# Designing a minibinder against UPF0225 protein HI_0277

Target, UPF0225 protein HI_0277: MSEISTALSLENCPCQSSHHYADCCGKFHLRQAFPETAEQLMRSRYTAYVLKNIPYIVVTTVPSQQTLLKPRLLQEWADNTTWLGLEILKTESLTKTQSAVEFKAIFQGEECEQAHQERSIFVKIEDRWYFVDPTVSLPTMKQPCVCGSGKKFKHCCGGFL

Starting minibinder: QKIFYYFKFFEFLMSYNLLKKRSKNKKNAGLYKRLIKKMEKLAKKGDKEAMLELIRYVIDILQ

Predicted structure:
Amino acid sequence: MSEISTALSLENCPCQSSHHYADCCGKFHLRQAFPETAEQLMRSRYTAYVLKNIPYIVVTTVPSQQTLLKPRLLQEWADNTTWLGLEILKTESLTKTQSAVEFKAIFQGEECEQAHQERSIFVKIEDRWYFVDPTVSLPTMKQPCVCGSGKKFKHCCGGFL
Amino acid sequence: QKIFYYFKFFEFLMSYNLLKKRSKNKKNAGLYKRLIKKMEKLAKKGDKEAMLELIRYVIDILQ
Repeated sequence: MSEISTALSLENCPCQSSHHYADCCGKFHLRQAFPETAEQLMRSRYTAYVLKNIPYIVVTTVPSQQTLLKPRLLQEWADNTTWLGLEILKTESLTKTQSAVEFKAIFQGEECEQAHQERSIFVKIEDRWYFVDPTVSLPTMKQPCVCGSGKKFKHCCGGFL
Repeated sequence: QKIFYYFKFFEFLMSYNLLKKRSKNKKNAGLYKRLIKKMEKLAKKGDKEAMLELIRYVIDILQ
């Protein structure tokens, strides 16, 4: 792992920030630092998919949702996808602890390059940013939020999904 | 002919691509092809909640 990380440290980060991997997403993958913004987290998760680092995808998802993920399925998808670029379209601070990032990710389709566009919701829990995964089982709107704030889901992360 | 789909969620895109690859194999190909068509229809409509309901089902099937 350290030798692969060293080999990648001199290359431009796959997230297309124009920084070297080690100074951009790599330090987050190695847990030498943690993303300070939702955008930094989103870029690091995109780069994790490029590098097929599924453990990073799991640990950067809201903790209560982590056991609901399917790492083998995520790994299969990563192994079968060739990512070609990333463009951040918009970032929004929704509350002090929730942010949205809209982005376009380019991948190799069967006949041509294709684009995936998404507006993702992120939440800050104890000074760390996490992805809120809407595709796994969610609490009801009256149940506590997935983020652990103690607020009802409707009045917390659920209101932004 | 190119058809552009905007899959609002990474997991929707992931599931769609995996279904397409798996539908080329014989096992469950009929089911997968029907799910692919449904996902394409929802992606065109942009119905966020319907897409989320379908993807949760598809993820369960793909695992």

Every structure and effect described here comes from computational prediction, not from measurement.

## Phe4→Tyr + Glu11→Gln + Gln63→Asp

Problem: Binder Phe4 has no stable contact, Glu11 lies near the target's acidic Glu118 and Asp133, and Gln63 hydrogen-bonds to target Lys70. Would this mutant bind differently from the start, our first reference?

Solution: Yes, more strongly in the prediction, so it becomes the reference. Gln11 hydrogen-bonds to target Asp133 and touches Trp77, while Asp63 forms a salt bridge with target Lys70. Better charge matching probably helps, though no single change can be credited.

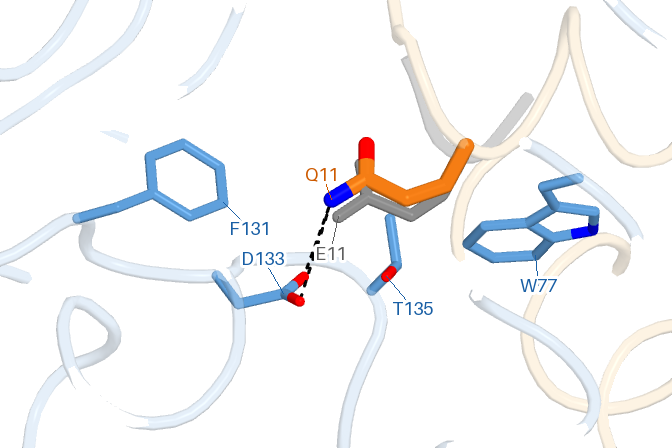
Glu11→Gln near target Trp77, Asp133 and Thr135, with the old side chain gray, the new orange and target residues blue. Only one of the repeated predictions is pictured each time, with dashes for its possible hydrogen bonds; some don't hold up in repeat predictions, and the text doesn't count them.

## Leu13→Asn

Problem: Binder Leu13 rests against target Trp83, Phe107 and His116. What does asparagine do to binding?

Solution: It impairs predicted binding. Asn13 hydrogen-bonds to target His116 but leaves Trp83, suggesting that this aromatic patch prefers leucine's nonpolar shape.

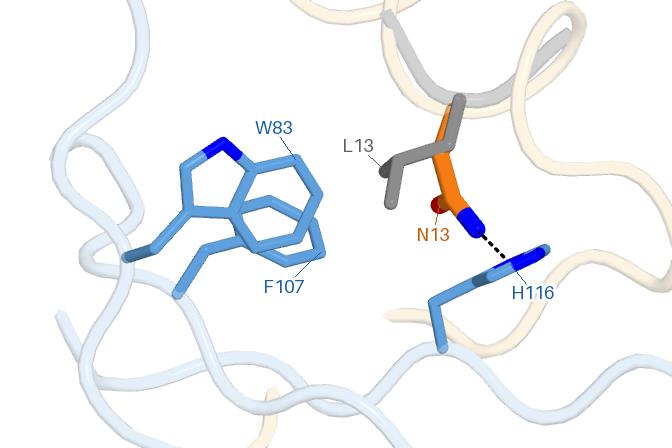
Leu13→Asn beside target Trp83, Phe107 and His116.

## Lys2→Arg + Leu18→Phe + Arg22→Phe

Problem: Binder Lys2 has no lasting contact, Leu18 touches target Glu76 and Trp77, and Arg22 pairs with that glutamate. Will this mutant engage more strongly?

Solution: No, predicted binding is far weaker, with no reliable placement of the binder. Crowding or a lost salt bridge could be responsible.

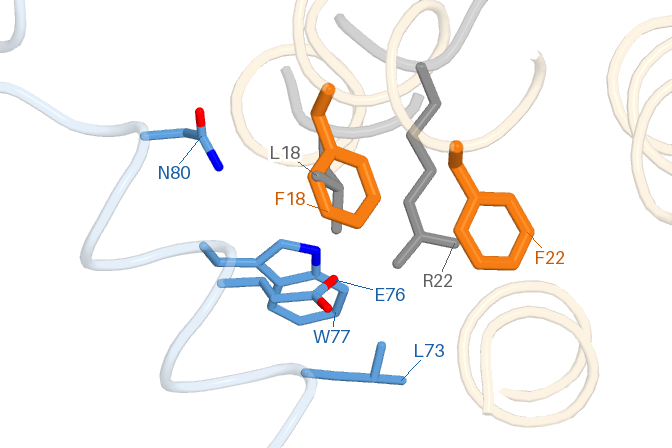
Leu18→Phe + Arg22→Phe near target Glu76 and Trp77.

## Lys21→Gln

Problem: Binder Lys21 hydrogen-bonds to target Asn80. Would glutamine make a difference?

Solution: Essentially none is predicted, and the reference stays. Gln21 keeps the hydrogen bond, so the charge seems dispensable.

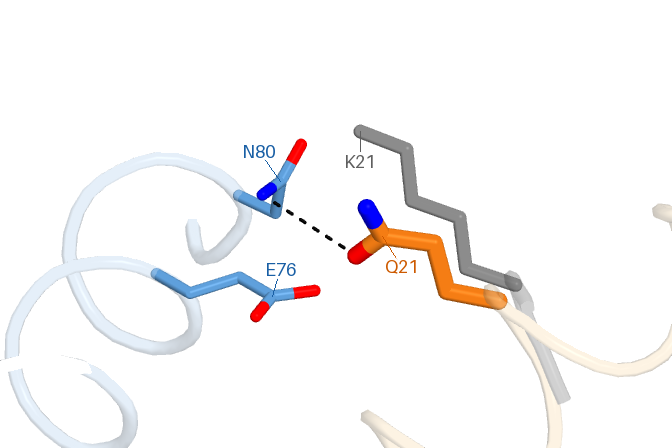
Lys21→Gln beside target Glu76 and Asn80.

## Ile59→Arg

Problem: Ile59, in the binder's last helix, touches target Lys70, Leu73 and Trp77. How does arginine affect binding?

Solution: It weakens modelled binding. Arg59 hydrogen-bonds to target Thr135 but loses Trp77, apparently a poor exchange for compact nonpolar packing.

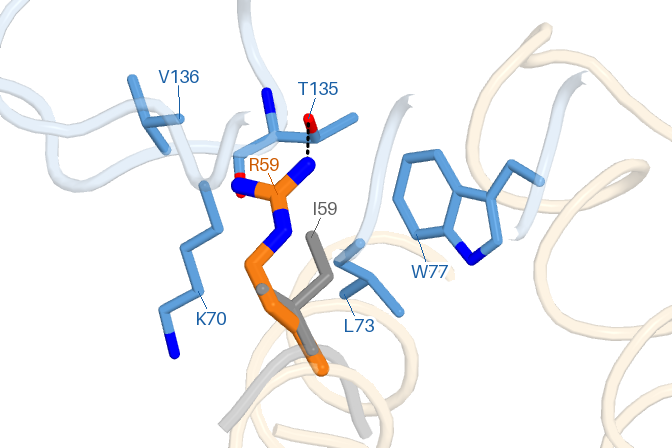
Ile59→Arg among target Lys70, Leu73, Trp77 and Thr135.

## Leu52→Asn

Problem: Binder Leu52 lies against Pro134 and Thr135 in a target loop. Will asparagine strengthen the hold?

Solution: No, the predicted hold is much weaker. Asn52 only grazes both residues, which suggests that hydrophobic cover for this loop matters greatly.

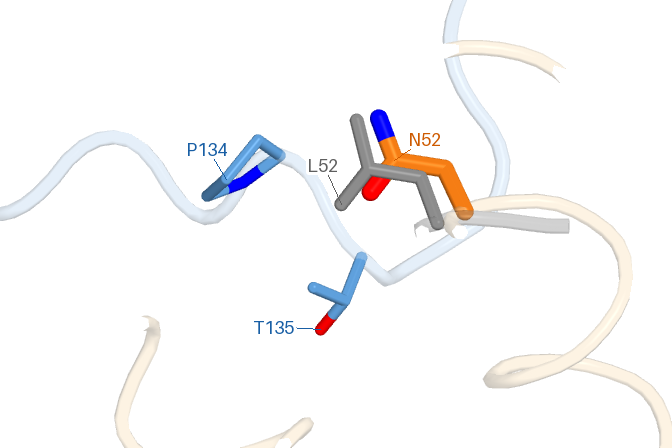
Leu52→Asn beside target Pro134 and Thr135.

## Ile59→Trp

Problem: The reference still has Ile59 against target Lys70, Leu73 and Trp77. Would tryptophan bind differently?

Solution: Yes, more weakly by prediction. Trp59 reaches target Leu74 but, like arginine, loses Trp77. Shape seems to matter as well as hydrophobicity.

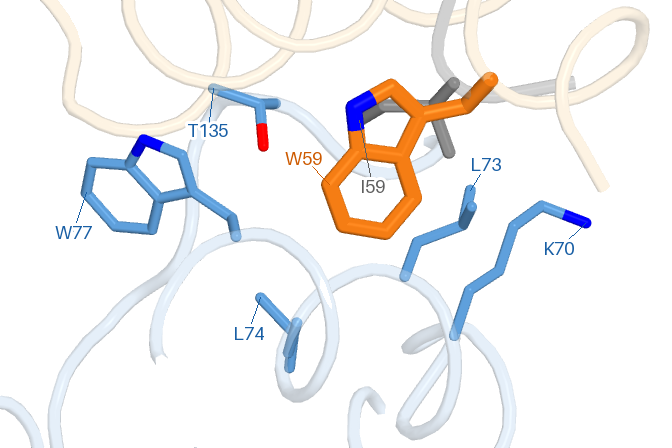
Ile59→Trp near target Leu73, Leu74 and Trp77.

## Asn17→Thr + Lys20→Ala + Ile55→Val

Problem: Binder Asn17 brushes target Asn80, Thr81 and Phe107, Lys20 forms a salt bridge with target Glu110, and Ile55 touches target Thr135. What do these changes do?

Solution: They greatly impair predicted binding, leaving the binder's position uncertain. Alanine cannot form the bridge and valine has less reach, but the cause remains unresolved.

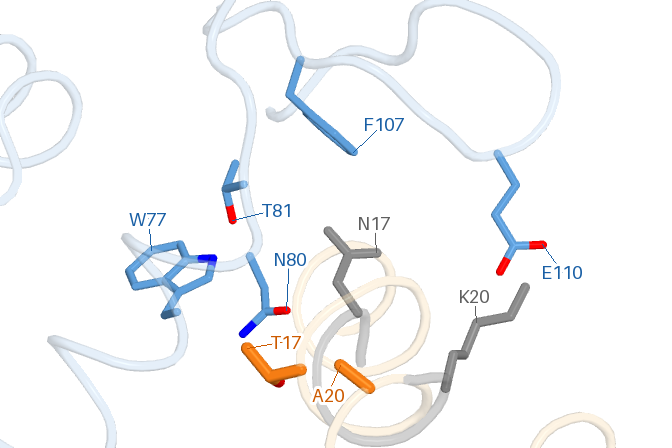
Asn17→Thr + Lys20→Ala near target Asn80, Phe107 and Glu110.

## Lys2→His + Tyr5→Trp + Arg56→Tyr

Problem: Binder Lys2 lacks a regular partner, Tyr5 grazes target Ala115, and Arg56 hydrogen-bonds to the target backbone at Pro134 and Val136. Will this mutant engage more strongly?

Solution: No, less strongly in the model. His2 hydrogen-bonds to target Glu113, but Tyr56 loses the bond to target Val136, which may outweigh that gain.

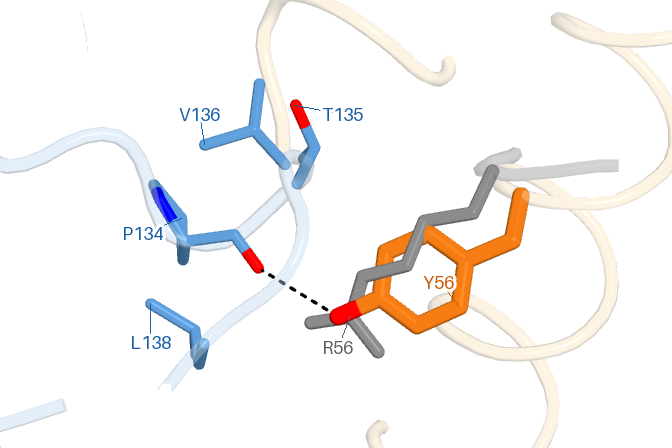
Arg56→Tyr beside target Pro134, Thr135 and Val136.

## Leu18→Met

Problem: Binder Leu18 meets a target helix at Glu76 and Trp77. Would methionine alter binding?

Solution: Yes, computed binding weakens. Met18 keeps both partners, but the binder shifts, perhaps because leucine's branched shape seats it better.

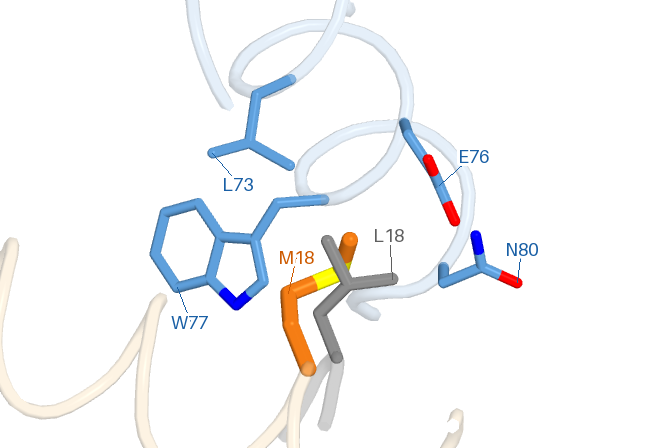
Leu18→Met near target Glu76 and Trp77.

## Ile3→Phe + Met14→Arg + Ser15→Ala

Problem: Binder Ile3 brushes target Gln114, Met14 contacts target Tyr49, Trp77 and Trp83, and Ser15 hydrogen-bonds to target Trp77. What happens to binding?

Solution: It is predicted to weaken. The binder shifts, Phe3 meets target Ala115, Arg14 touches target Leu74 and Trp77, and Ala15 loses contact. Arginine may fit poorly here, though its effect is not isolated.

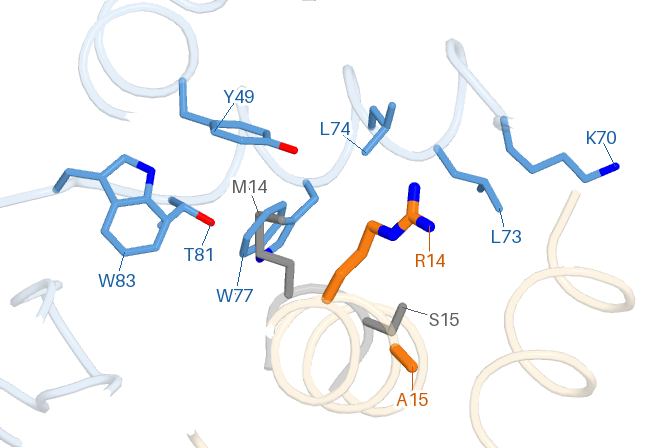
Met14→Arg + Ser15→Ala among target Tyr49, Leu74, Trp77 and Trp83.

## Ile3→Thr + Tyr5→Glu + Leu62→Lys

Problem: Binder Ile3 and Tyr5 skim target Gln114 and Ala115 respectively, while Leu62 rests on target Leu73. Will these changes tighten binding?

Solution: No, predicted binding falls sharply. None of the new residues holds a contact, and binder Asp63 loses its bridge to target Lys70. Leu62 may help secure this end of the binder.

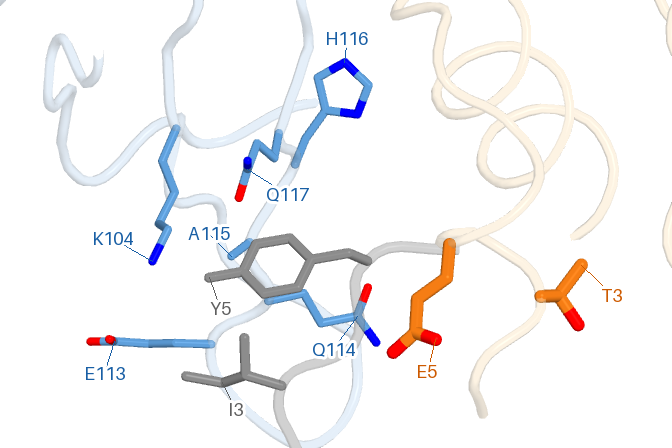
Ile3→Thr + Tyr5→Glu near target Gln114 and Ala115.

## Leu13→Phe

Problem: Binder Leu13 faces target Trp83, Phe107 and His116. Would phenylalanine bind differently?

Solution: Yes, more weakly in the prediction. Phe13 retains target Trp83 and Phe107 but loses His116. Together with the asparagine mutant, this suggests a site sized for leucine.

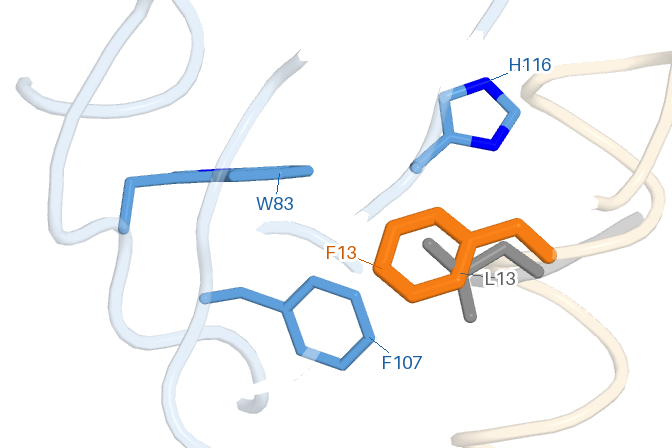
Leu13→Phe beside target Trp83, Phe107 and His116.

## Tyr5→Leu + Phe10→Ser + Ile59→Tyr

Problem: Binder Tyr5 grazes target Ala115, Phe10 nestles among target Tyr49, Trp83 and His116, and Ile59 touches target Lys70, Leu73 and Trp77. What does this combination do?

Solution: It severely impairs modelled binding, and the binder moves. Ser10 keeps the backbone hydrogen bonds to target His116 and Glu118 but loses the aromatic packing, plausibly a major cost. Leu5 finds no stable partner, and Tyr59 misses target Trp77.

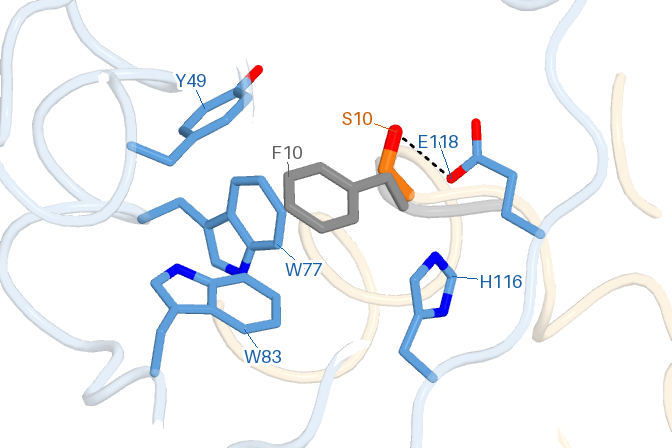
Phe10→Ser among target Tyr49, Trp83, His116 and Glu118.

## Ile3→Phe + Arg22→Tyr + Leu52→Lys

Problem: Binder Ile3 skims target Gln114, Arg22 pairs with target Glu76, and Leu52 covers target Pro134 and Thr135. Will this mutant engage more strongly?

Solution: No, far less strongly by prediction, and no dependable bound arrangement emerges. Replacing Leu52 is a plausible cause, given the asparagine result, as is removing the salt bridge.

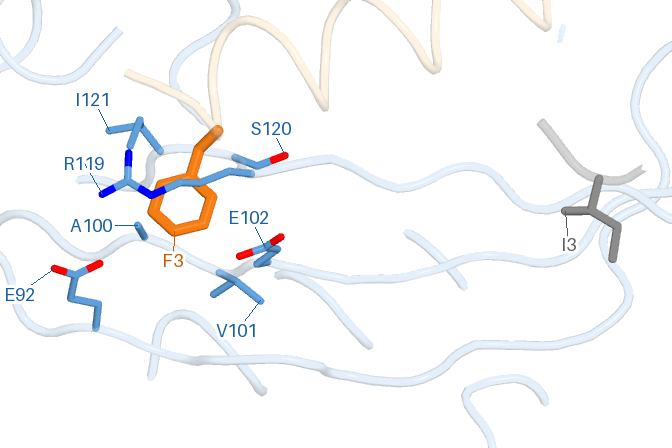
Ile3→Phe laid onto the reference's pose, near target Val101, Glu102 and Arg119.

## Lys8→Arg + Arg56→Lys + Ile59→Tyr

Problem: Binder Lys8 brushes target His116 to Glu118, Arg56 bonds to the backbone of target Pro134 and Val136, and Ile59 meets target Lys70, Leu73 and Trp77. Would these changes alter binding?

Solution: Yes, it is expected to weaken. Arg8 stays marginal, Lys56 releases the loop, and Tyr59 keeps only target Lys70. Lysine probably cannot reproduce arginine's spread of hydrogen bond donors, and the lost packing may also count.

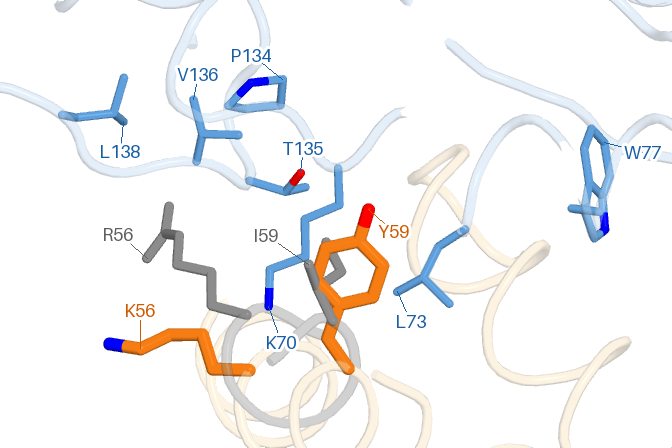
Arg56→Lys + Ile59→Tyr near target Lys70, Trp77, Pro134 and Val136.

## Met14→Glu

Problem: Binder Met14 sits against target Tyr49, Trp77 and Trp83. What does glutamate do to binding?

Solution: It enhances predicted binding, and this mutant becomes the reference. Glu14 still touches target Trp77 and adds a hydrogen bond to target Thr81. That polar partner may explain why glutamate suits a largely aromatic site.

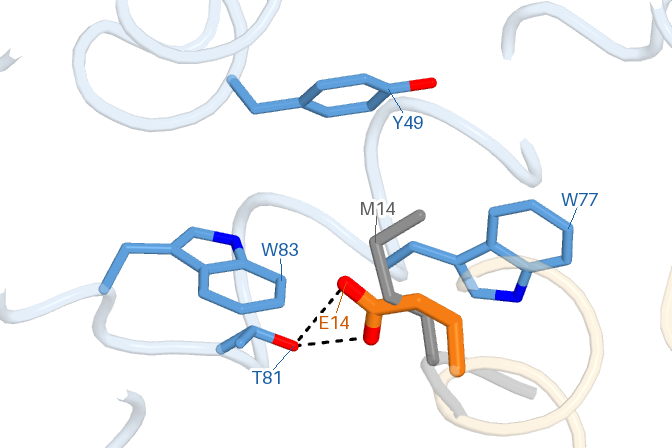
Met14→Glu among target Tyr49, Trp77, Thr81 and Trp83.

## Asn17→Met + Ile55→Ala + Tyr57→Glu

Problem: Binder Asn17 grazes target Phe107, Ile55 rests on target Thr135, and Tyr57 has no consistent contact. Will this mutant engage more strongly?

Solution: No, less strongly in the model. Met17 settles against target Trp77, Thr81 and Phe107, but Ala55 loses contact, and binder Gln11 and Glu14 lose their hydrogen bonds. These losses likely outweigh the added packing.

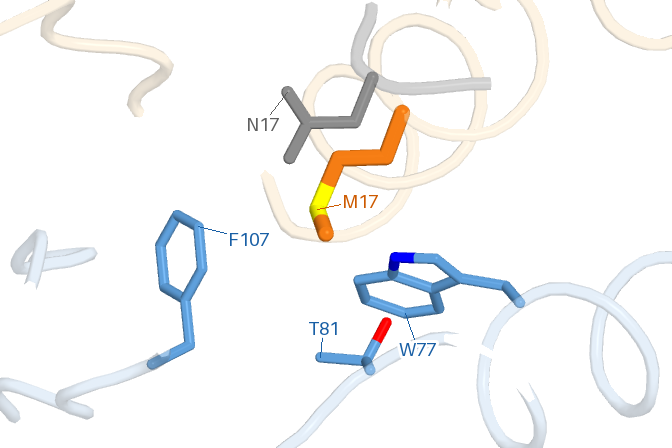
Asn17→Met beside target Trp77, Thr81 and Phe107.

## Phe4→Tyr + Glu11→Gln + Met14→Glu + Gln63→Asp

The best design carries these four changes and is predicted to bind far more strongly than the start, with a confidently modelled interface.

Final sequence: QKIYYYFKFFQFLESYNLLKKRSKNKKNAGLYKRLIKKMEKLAKKGDKEAMLELIRYVIDILD

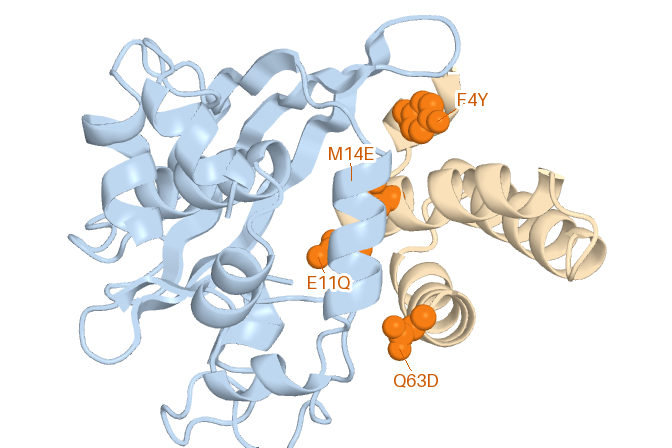
The final complex, with the target pale blue, the binder pale orange and side chains that differ from the start as orange spheres.

## What this target wants

The predictions favor closely fitting nonpolar side chains on the binder: Leu13 and probably Phe10 against the target's aromatic residues, Leu18, Ile59 and probably Leu62 along the target helix bearing Leu73 and Trp77, and Leu52 and probably Ile55 on the target loop around Thr135.

They also favor matched polar partners, most clearly binder Glu14 with target Thr81. Combined changes suggest value in a neutral Gln11 beside target Asp133, Arg56 against the target's loop backbone, and salt bridges from binder Asp63 and Arg22 to target Lys70 and Glu76 respectively.

They disfavor polar replacements for binder Leu13 or Leu52, bulkier residues at positions 13 and 59, and even methionine at position 18. Against this target, a new contact often fails to make up for the fit it disturbs.